# Designing a nanobody against a Limnobacter DUF4878 protein

The target is a DUF4878 domain-containing protein from Limnobacter, possibly a single domain of it.

Target sequence: MKTHYMAVVLALGLFGCSGAPGDSDVQTALQTTLRTQVQEQMNVMSALGGKSASEAAQAMLGMPKPEDIHIEDMDVSDAQKQENGDYVVKANFTTKVGEKKEKSSAKLTLSKVNGQWKISGMEKL

Starting nanobody, numbered sequentially along the chain: QVQLQESGGGLVQAGGSLRLSCAASGSRVSNAISTWYRQAPGKQREWVATMNPEGIILYASSVEGRFTLSRDNAKNTVYLQMNSLKPEDTAVYYCNLQENLIQYWGQGTQVTVSS

Modelled complex:
Amino acid sequence: MKTHYMAVVLALGLFGCSGAPGDSDVQTALQTTLRTQVQEQMNVMSALGGKSASEAAQAMLGMPKPEDIHIEDMDVSDAQKQENGDYVVKANFTTKVGEKKEKSSAKLTLSKVNGQWKISGMEKL
Amino acid sequence: QVQLQESGGGLVQAGGSLRLSCAASGSRVSNAISTWYRQAPGKQREWVATMNPEGIILYASSVEGRFTLSRDNAKNTVYLQMNSLKPEDTAVYYCNLQENLIQYWGQGTQVTVSS
């Protein structure tokens, strides 16, 4: 009796412990995505006249450098698994750029690509 | 939630003009970095123009002097006035708003410039 319950519980526990991205997963994915997006903007703008023109344009527009972007205090809730295996979550977090901090709420779509969580959708709440 | 609706695209003869509009809801264009991109079939996305919240505007060299970026805060709308259009301006034009590092995209509007 007890031995059968223990085996069933262990098996169910193993299958039930994974799936949804946690706070740390979402924080890392969002920070990487935002940094990548800024880097891509810089790359697209470098067609203006190379790296120096892109950097000057970025500074004039007040755009941050990728390395200055940090996500802090991630709080993920309301995770909903989609038919394609993605997750849609509600996220509350702090965006830090240099010394400036802003609190944000967003609905984020997370896709698992090559074993890593990636943000594939963002919607401000 | 933030939504962007582009409009104003269409077919125009070379040398003509169009004005694109990007109407926003759920975000204030006055608080956002506003960017227009364009993408022609088989080409990489190309930056066109950006305006920051302070009203500083930069243009790609290929459009400077011909295109004018502006906004109307009361209508919560960003505009791209395109003059002296050339066949190479043919593309789908996308509006992008960035607020608190979160980017929002419209669905795009087709601009076709015939020779």

All structures and outcomes here come from prediction, and none has been measured experimentally.

## CDR1 and its neighbours

Swapped into the starting binder, our first baseline, G26Y leaves predicted binding essentially unchanged. Gly26, in CDR1, has no consistent contact with the target. The tyrosine only grazes the target's Glu123, while the binder's Gln1 loses its packing against that residue. The ring seems to add little, and the baseline stays.

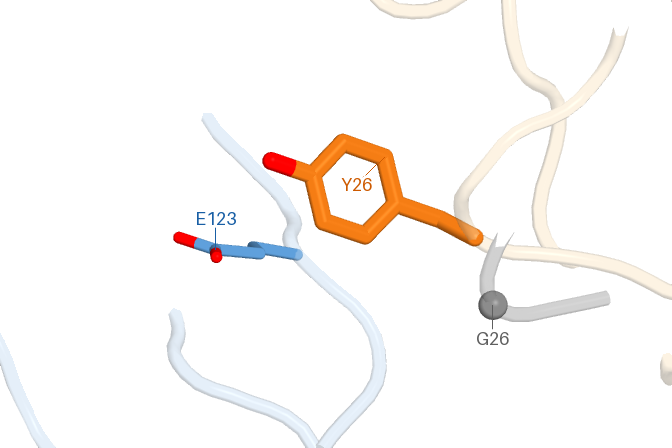
The G26Y swap beside the target's Glu123, with the old side chain gray, the new one orange and target residues blue, as in all close-ups. The close-ups each come from a single predicted structure, whose polar contacts are dashed; the text goes by what most predictions agree on, which may be fewer bonds.

For the I33Y variant, predicted affinity improves greatly. Ile33, also in CDR1, only brushes the target's Leu61 and Met63, where a helix runs out into a loop. Tyr33 packs against both and hydrogen-bonds to the backbone of Leu61 and Gly62. Tyrosine probably suits this spot because it offers a ring to the greasy side chains and a hydroxyl to the exposed main chain. The binder's Glu46, Ile56 and Leu58 also gain packing, and I33Y becomes the baseline.

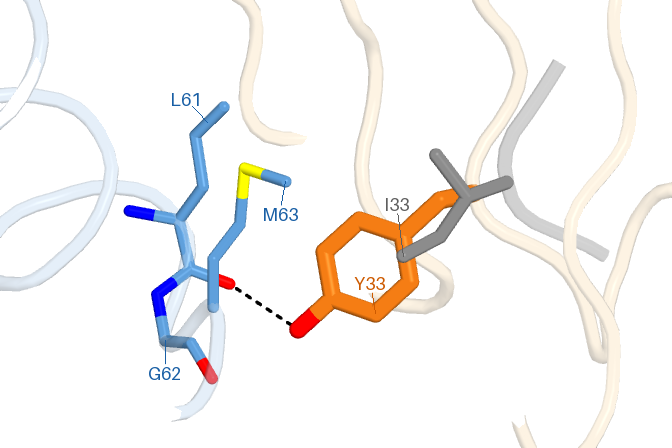
The I33Y swap with the target's Leu61, Gly62 and Met63.

As a variant of the baseline, N52S+E99R is predicted to be a much weaker binder. In CDR2, Asn52 normally lies against the target's Leu61 and hydrogen-bonds to its backbone, while Glu99 in CDR3 forms a salt bridge with the target's Lys124. The variant cannot be placed reliably, so its contacts are unknown. Serine may be too short, and arginine may repel the lysine, but we cannot separate the two effects.

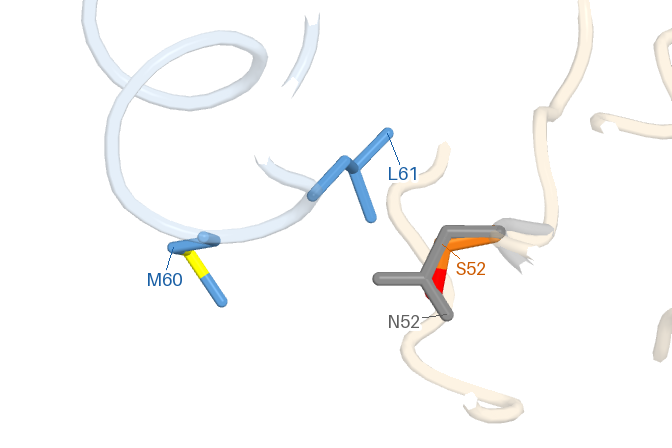
The N52S swap, with the variant laid onto the earlier design's pose, near the target's Met60 and Leu61.

The Y33E+I56L design falls far below the baseline in predicted binding. Glu33 loses the tyrosine's backbone hydrogen bonds and only skims the target's Gln41 and Leu61. In CDR2, Leu56 gives up the packing that isoleucine has against Leu61. A carboxylate is a plausible misfit beside hydrophobic side chains and backbone carbonyls, though this pair alone cannot assign blame.

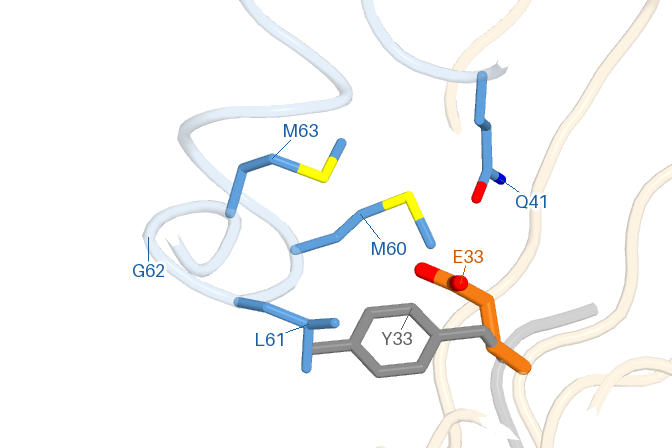
The Y33E swap with the target's Gln41, Met60, Leu61, Gly62 and Met63.

## CDR3 and the surfaces around it

With L101Q+Y104V, predicted affinity falls sharply. The binder's Leu101 nestles among the target's Leu34, Ile69, Thr95 and Val97, a largely hydrophobic patch between helix and strands. In the variant the whole nanobody sits differently, and Gln101 merely grazes the target's Val44. Val104 loses the faint touch that tyrosine has with the target's Lys124. I suspect the polar amide at 101, since that position has more to lose, but neither swap is isolated.

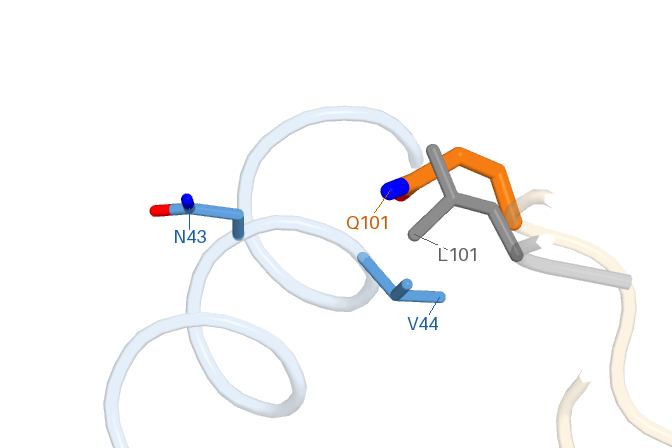
The L101Q swap, with the old binder laid onto the new pose, near the target's Asn43 and Val44.

Introduced into the baseline, E99H impairs predicted binding. His99 still hydrogen-bonds to the target's Lys124, but the salt bridge is gone, and a new hydrogen bond from the binder's Asn100 to the target's Glu102 does not compensate. Histidine is mostly neutral, so the likely cost is the charge attraction available in this arrangement of CDR3.

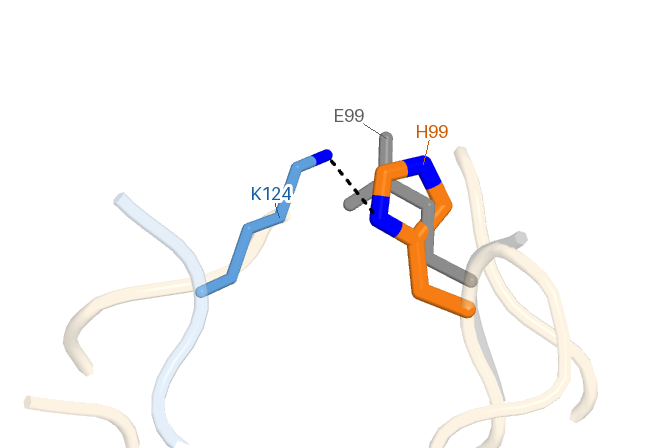
The E99H swap beside the target's Lys124.

For T50W+Q103L, computed affinity declines steeply. Thr50, in CDR2, rests against the target's Leu61, and Gln103, in CDR3, lightly touches its Gln37 and Gln41. The variant adopts another pose, with Trp50 against the target's Val38, Gln41 and Met63, hydrogen-bonded to Gln41, and Leu103 against Met45. The indole may be too large for the original fit, although both swaps could contribute.

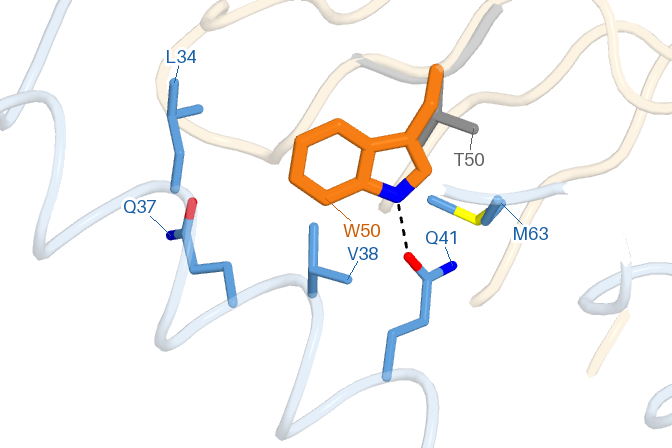
The T50W swap, with the old binder laid onto the new pose, among the target's Leu34, Gln37, Val38, Gln41 and Met63.

Compared with the baseline, L101P is predicted to be a stronger binder. Pro101 keeps the packing against the target's Ile69, Thr95 and Val97, though it lets go of Leu34. Elsewhere, the binder's Tyr33 and Thr50 gain packing against Gly62 and Met63 respectively, and its Gln98 hydrogen-bonds to the target's Gln41. Proline stays nonpolar while restricting the backbone, so it may hold CDR3 in a helpful shape. L101P joins I33Y in the baseline.

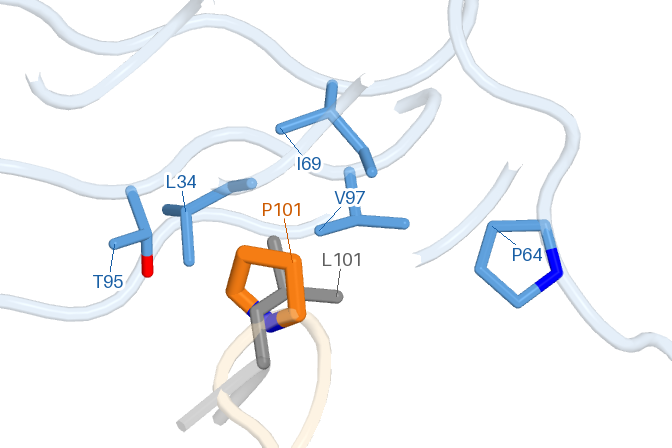
The L101P swap with the target's Leu34, Pro64, Ile69, Thr95 and Val97.

The N100L design underperforms the baseline in predicted binding. Leu100 lies against the target's Pro64 and Val97, just as the asparagine does. The binder's Pro101 picks up Leu34, but the recently gained packing from Tyr33 to Gly62 and from Thr50 to Met63 disappears. Leucine looks reasonable for this nonpolar site, so the cost may lie in a small shift of the surrounding fit.

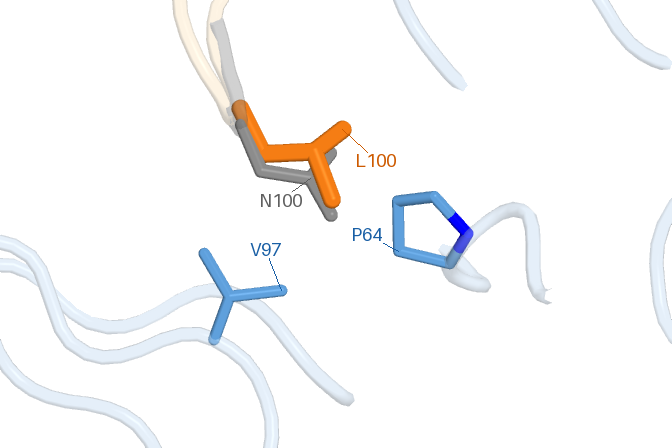
The N100L swap beside the target's Pro64 and Val97.

With Q98V+N100L, expected affinity drops a long way. Val98 cannot make glutamine's hydrogen bond to the target's Gln41 and finds no lasting contact. Leu100 now meets the target's Ile69 and Val97, and the binder's Tyr33 and Thr50 lose the same packing as before. The drop is larger than for N100L alone, suggesting that valine adds a penalty, perhaps through the lost polar contact or a change in loop shape.

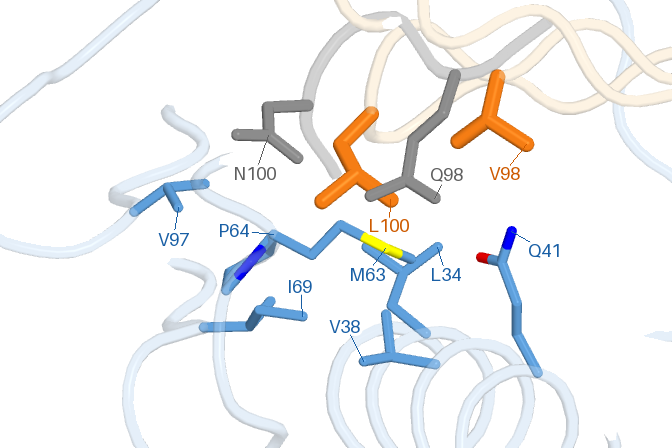
The Q98V+N100L swaps with the target's Leu34, Val38, Gln41, Met63, Pro64, Ile69 and Val97.

## CDR2, CDR3 and the target's helices and strands

Placed in the baseline, I56L makes no real difference to predicted binding. The binder's Ile56 packs against the target's Leu61, whereas leucine only skims Met60 and Leu61. That contact appears dispensable, which points to Y33E as the main cause of the earlier Y33E+I56L loss. The baseline keeps isoleucine.

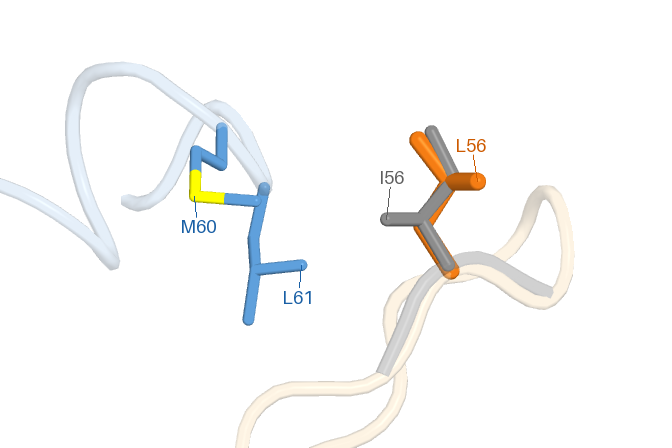
The I56L swap near the target's Met60 and Leu61.

For the N100L+I102W variant, predicted affinity improves. The binder's Ile102 contacts the target's Leu34 and Met122, while Trp102 spreads across the strand residues Ser104, Ala106, Met122 and Lys124. Leu100 meets the target's Val38, Ile69 and Val97, and Pro101 adds Leu34 and Phe93. Some contacts go, including the hydrogen bond from the binder's Gln98 to Gln41.

Since N100L alone does worse on the same baseline, the tryptophan probably drives the gain, its flat ring finding room over the small serine and alanine. Whether it needs Leu100 is untested. Both swaps enter the baseline.

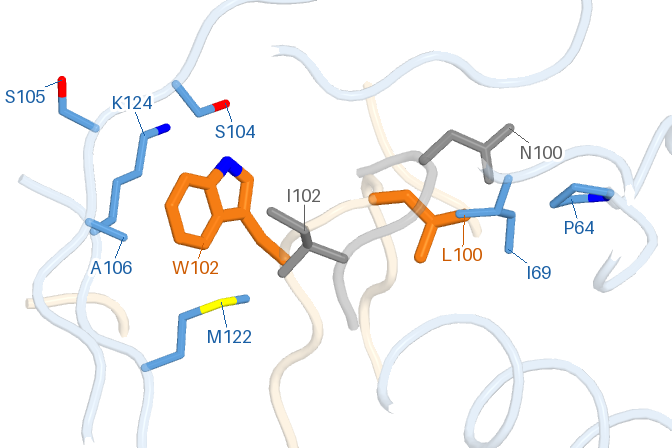
The N100L+I102W swaps with the target's Pro64, Ile69, Ser104, Ser105, Ala106, Met122 and Lys124.

As a variant of the baseline, I57V+Q103L is predicted to bind about equally well. Position 57, in CDR2, only brushes the target's Leu61 with either side chain. Leu103 packs more closely than glutamine against the target's Gln37, and the binder's Asn96 replaces its Tyr37 as a hydrogen-bond partner for Gln41. Neither swap is kept, but tolerance of Leu103 here makes T50W the likelier cause of the earlier change in pose.

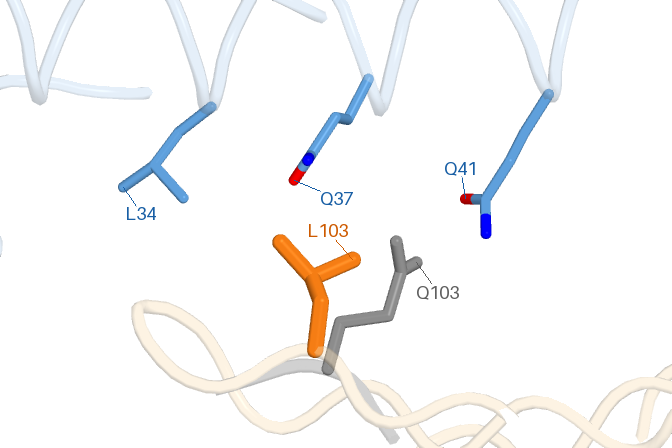
The Q103L swap with the target's Leu34, Gln37 and Gln41.

The Y33E+W102N design trails the baseline badly in computed binding. Glu33 hydrogen-bonds to the target's Gln41 and still meets Met63, but loses the backbone bonds to Leu61 and Gly62. Asn102 only grazes the target's Met122 and Lys124, leaving the strand surface largely uncovered. Both aromatic contacts go together, so we cannot apportion the loss.

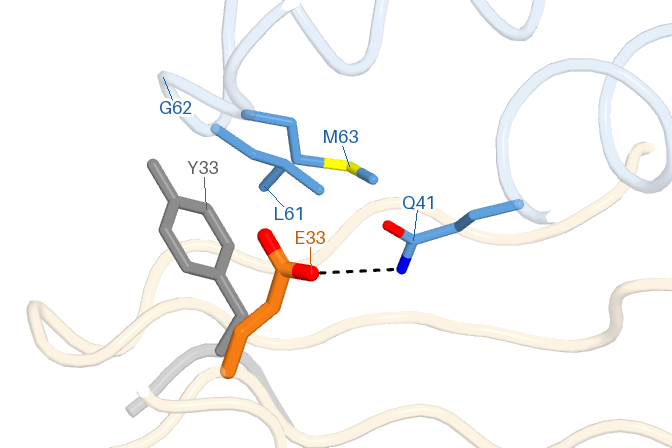
The Y33E swap with the target's Gln41, Leu61, Gly62 and Met63.

## Around the target's Gln41, Lys124 and Ala57

With T35H, predicted affinity stays about where it was. Thr35, in CDR1, is only just in reach of the target's Gln41, whereas histidine hydrogen-bonds to it and packs against Met63. The binder's Gln98 and Gln103 gain hydrogen bonds too. These contacts do not explain the flat result, though new polar bonds often merely replace bonds to water. The baseline is unchanged.

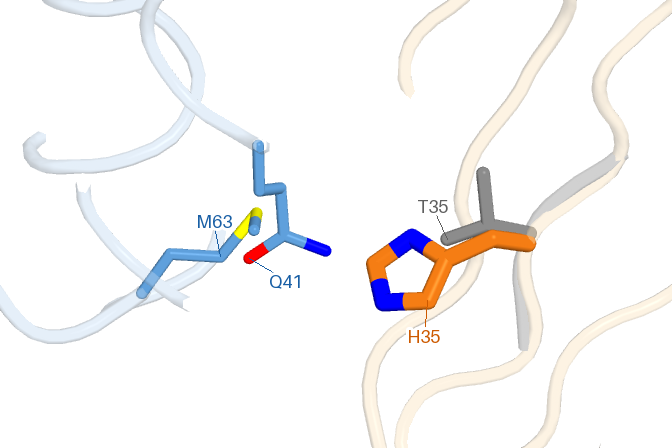
The T35H swap beside the target's Gln41 and Met63.

Swapped into the baseline, Y104E has no clear effect on modelled binding. The binder's Tyr104 has only a glancing contact with the target's Lys124, and glutamate forms no stable contact, let alone a salt bridge. The swap is not kept. This position seems to matter little, strengthening the suspicion that L101Q drives the earlier L101Q+Y104V loss.

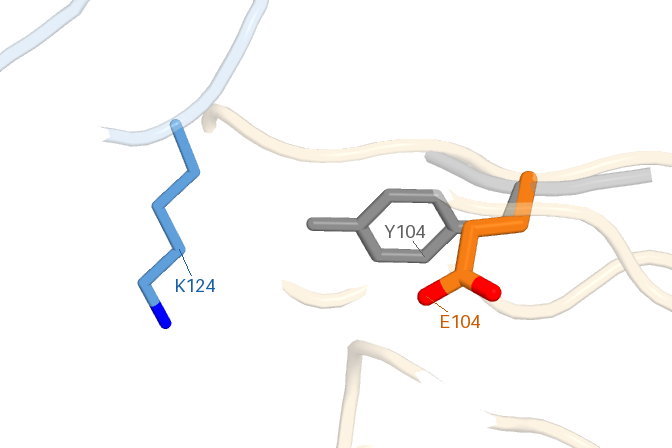
The Y104E swap near the target's Lys124.

For the L58W variant, predicted affinity holds steady. Leu58, in CDR2, lies along a target helix at Ala56, Ala57 and Leu61. Tryptophan trades Ala56 for Met60, while the binder's Ile56 loses its packing against Leu61. The larger ring appears to redistribute contact without adding much, and the baseline retains leucine.

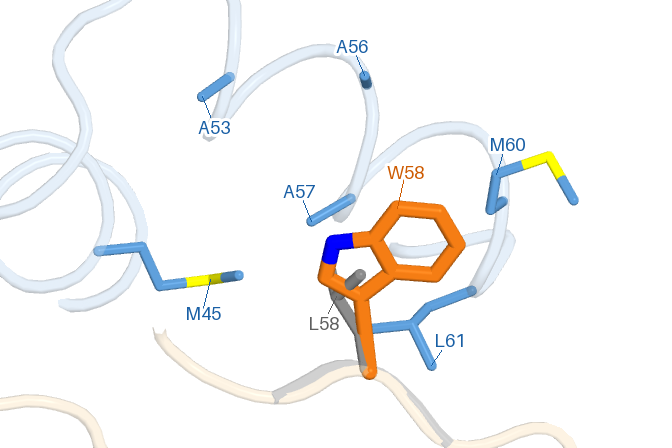
The L58W swap with the target's Met45, Ala53, Ala56, Ala57, Met60 and Leu61.

Against the baseline, L58I+E99M is expected to be a comparable binder. Ile58 covers the target's Ala57, Met60 and Leu61, much as tryptophan does. By now the binder's Glu99 has no salt bridge to Lys124 and instead sits near the like-charged Glu102 of the target. Met99 removes that charge but makes no sustained contact. This may be why losing the glutamate is tolerated here yet costly in E99H. Neither swap is kept.

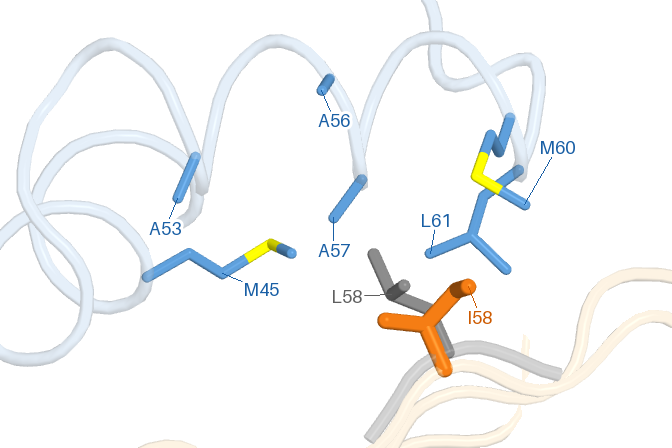
The L58I swap with the target's Met45, Ala53, Ala56, Ala57, Met60 and Leu61.

## The assembled interface

The best design overall is I33Y+N100L+L101P+I102W. It is predicted to bind far better than the starting nanobody, with a confidently modelled interface.

Its sequence: QVQLQESGGGLVQAGGSLRLSCAASGSRVSNAYSTWYRQAPGKQREWVATMNPEGIILYASSVEGRFTLSRDNAKNTVYLQMNSLKPEDTAVYYCNLQELPWQYWGQGTQVTVSS

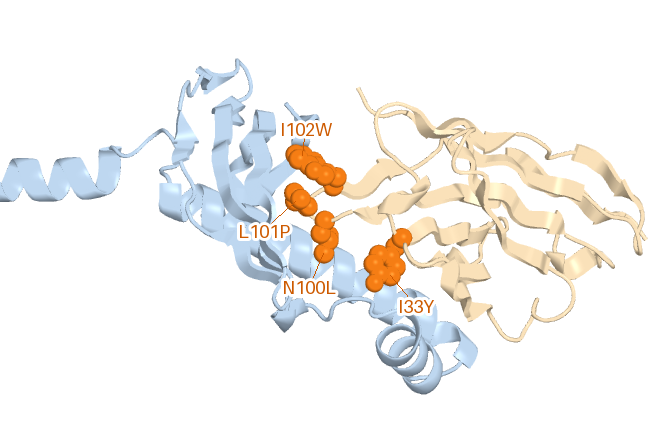
The whole final complex, with the target pale blue, the binder pale orange and side chains that differ from the start shown as orange spheres.

The predictions favor a binder that holds both the target's Leu61–Met63 stretch and its hydrophobic surface between helix and strands. At the first site, they favor tyrosine at binder position 33, combining ring packing with backbone hydrogen bonds, supported by Asn52 and a compact Thr50. At the second, they favor a nonpolar residue at 101, with proline ahead of leucine, and a broad aromatic at 102. Leu100 helps only as part of the pair with Trp102. The framework's Tyr37, Glu46 and Trp47 also meet the target's Gln41–Leu48 helix, but their contribution is untested.

Binder positions 26, 35, 56, 57, 58, 103 and 104 tolerate the swaps tried in at least one design without a predicted gain, and the value of an acid at 99 seems to depend on its reaching the target's Lys124. Although the evidence comes from paired swaps, the predictions argue against glutamate at 33, great bulk at 50, valine at 98, polar amides at 101 or 102, and the N52S+E99R combination.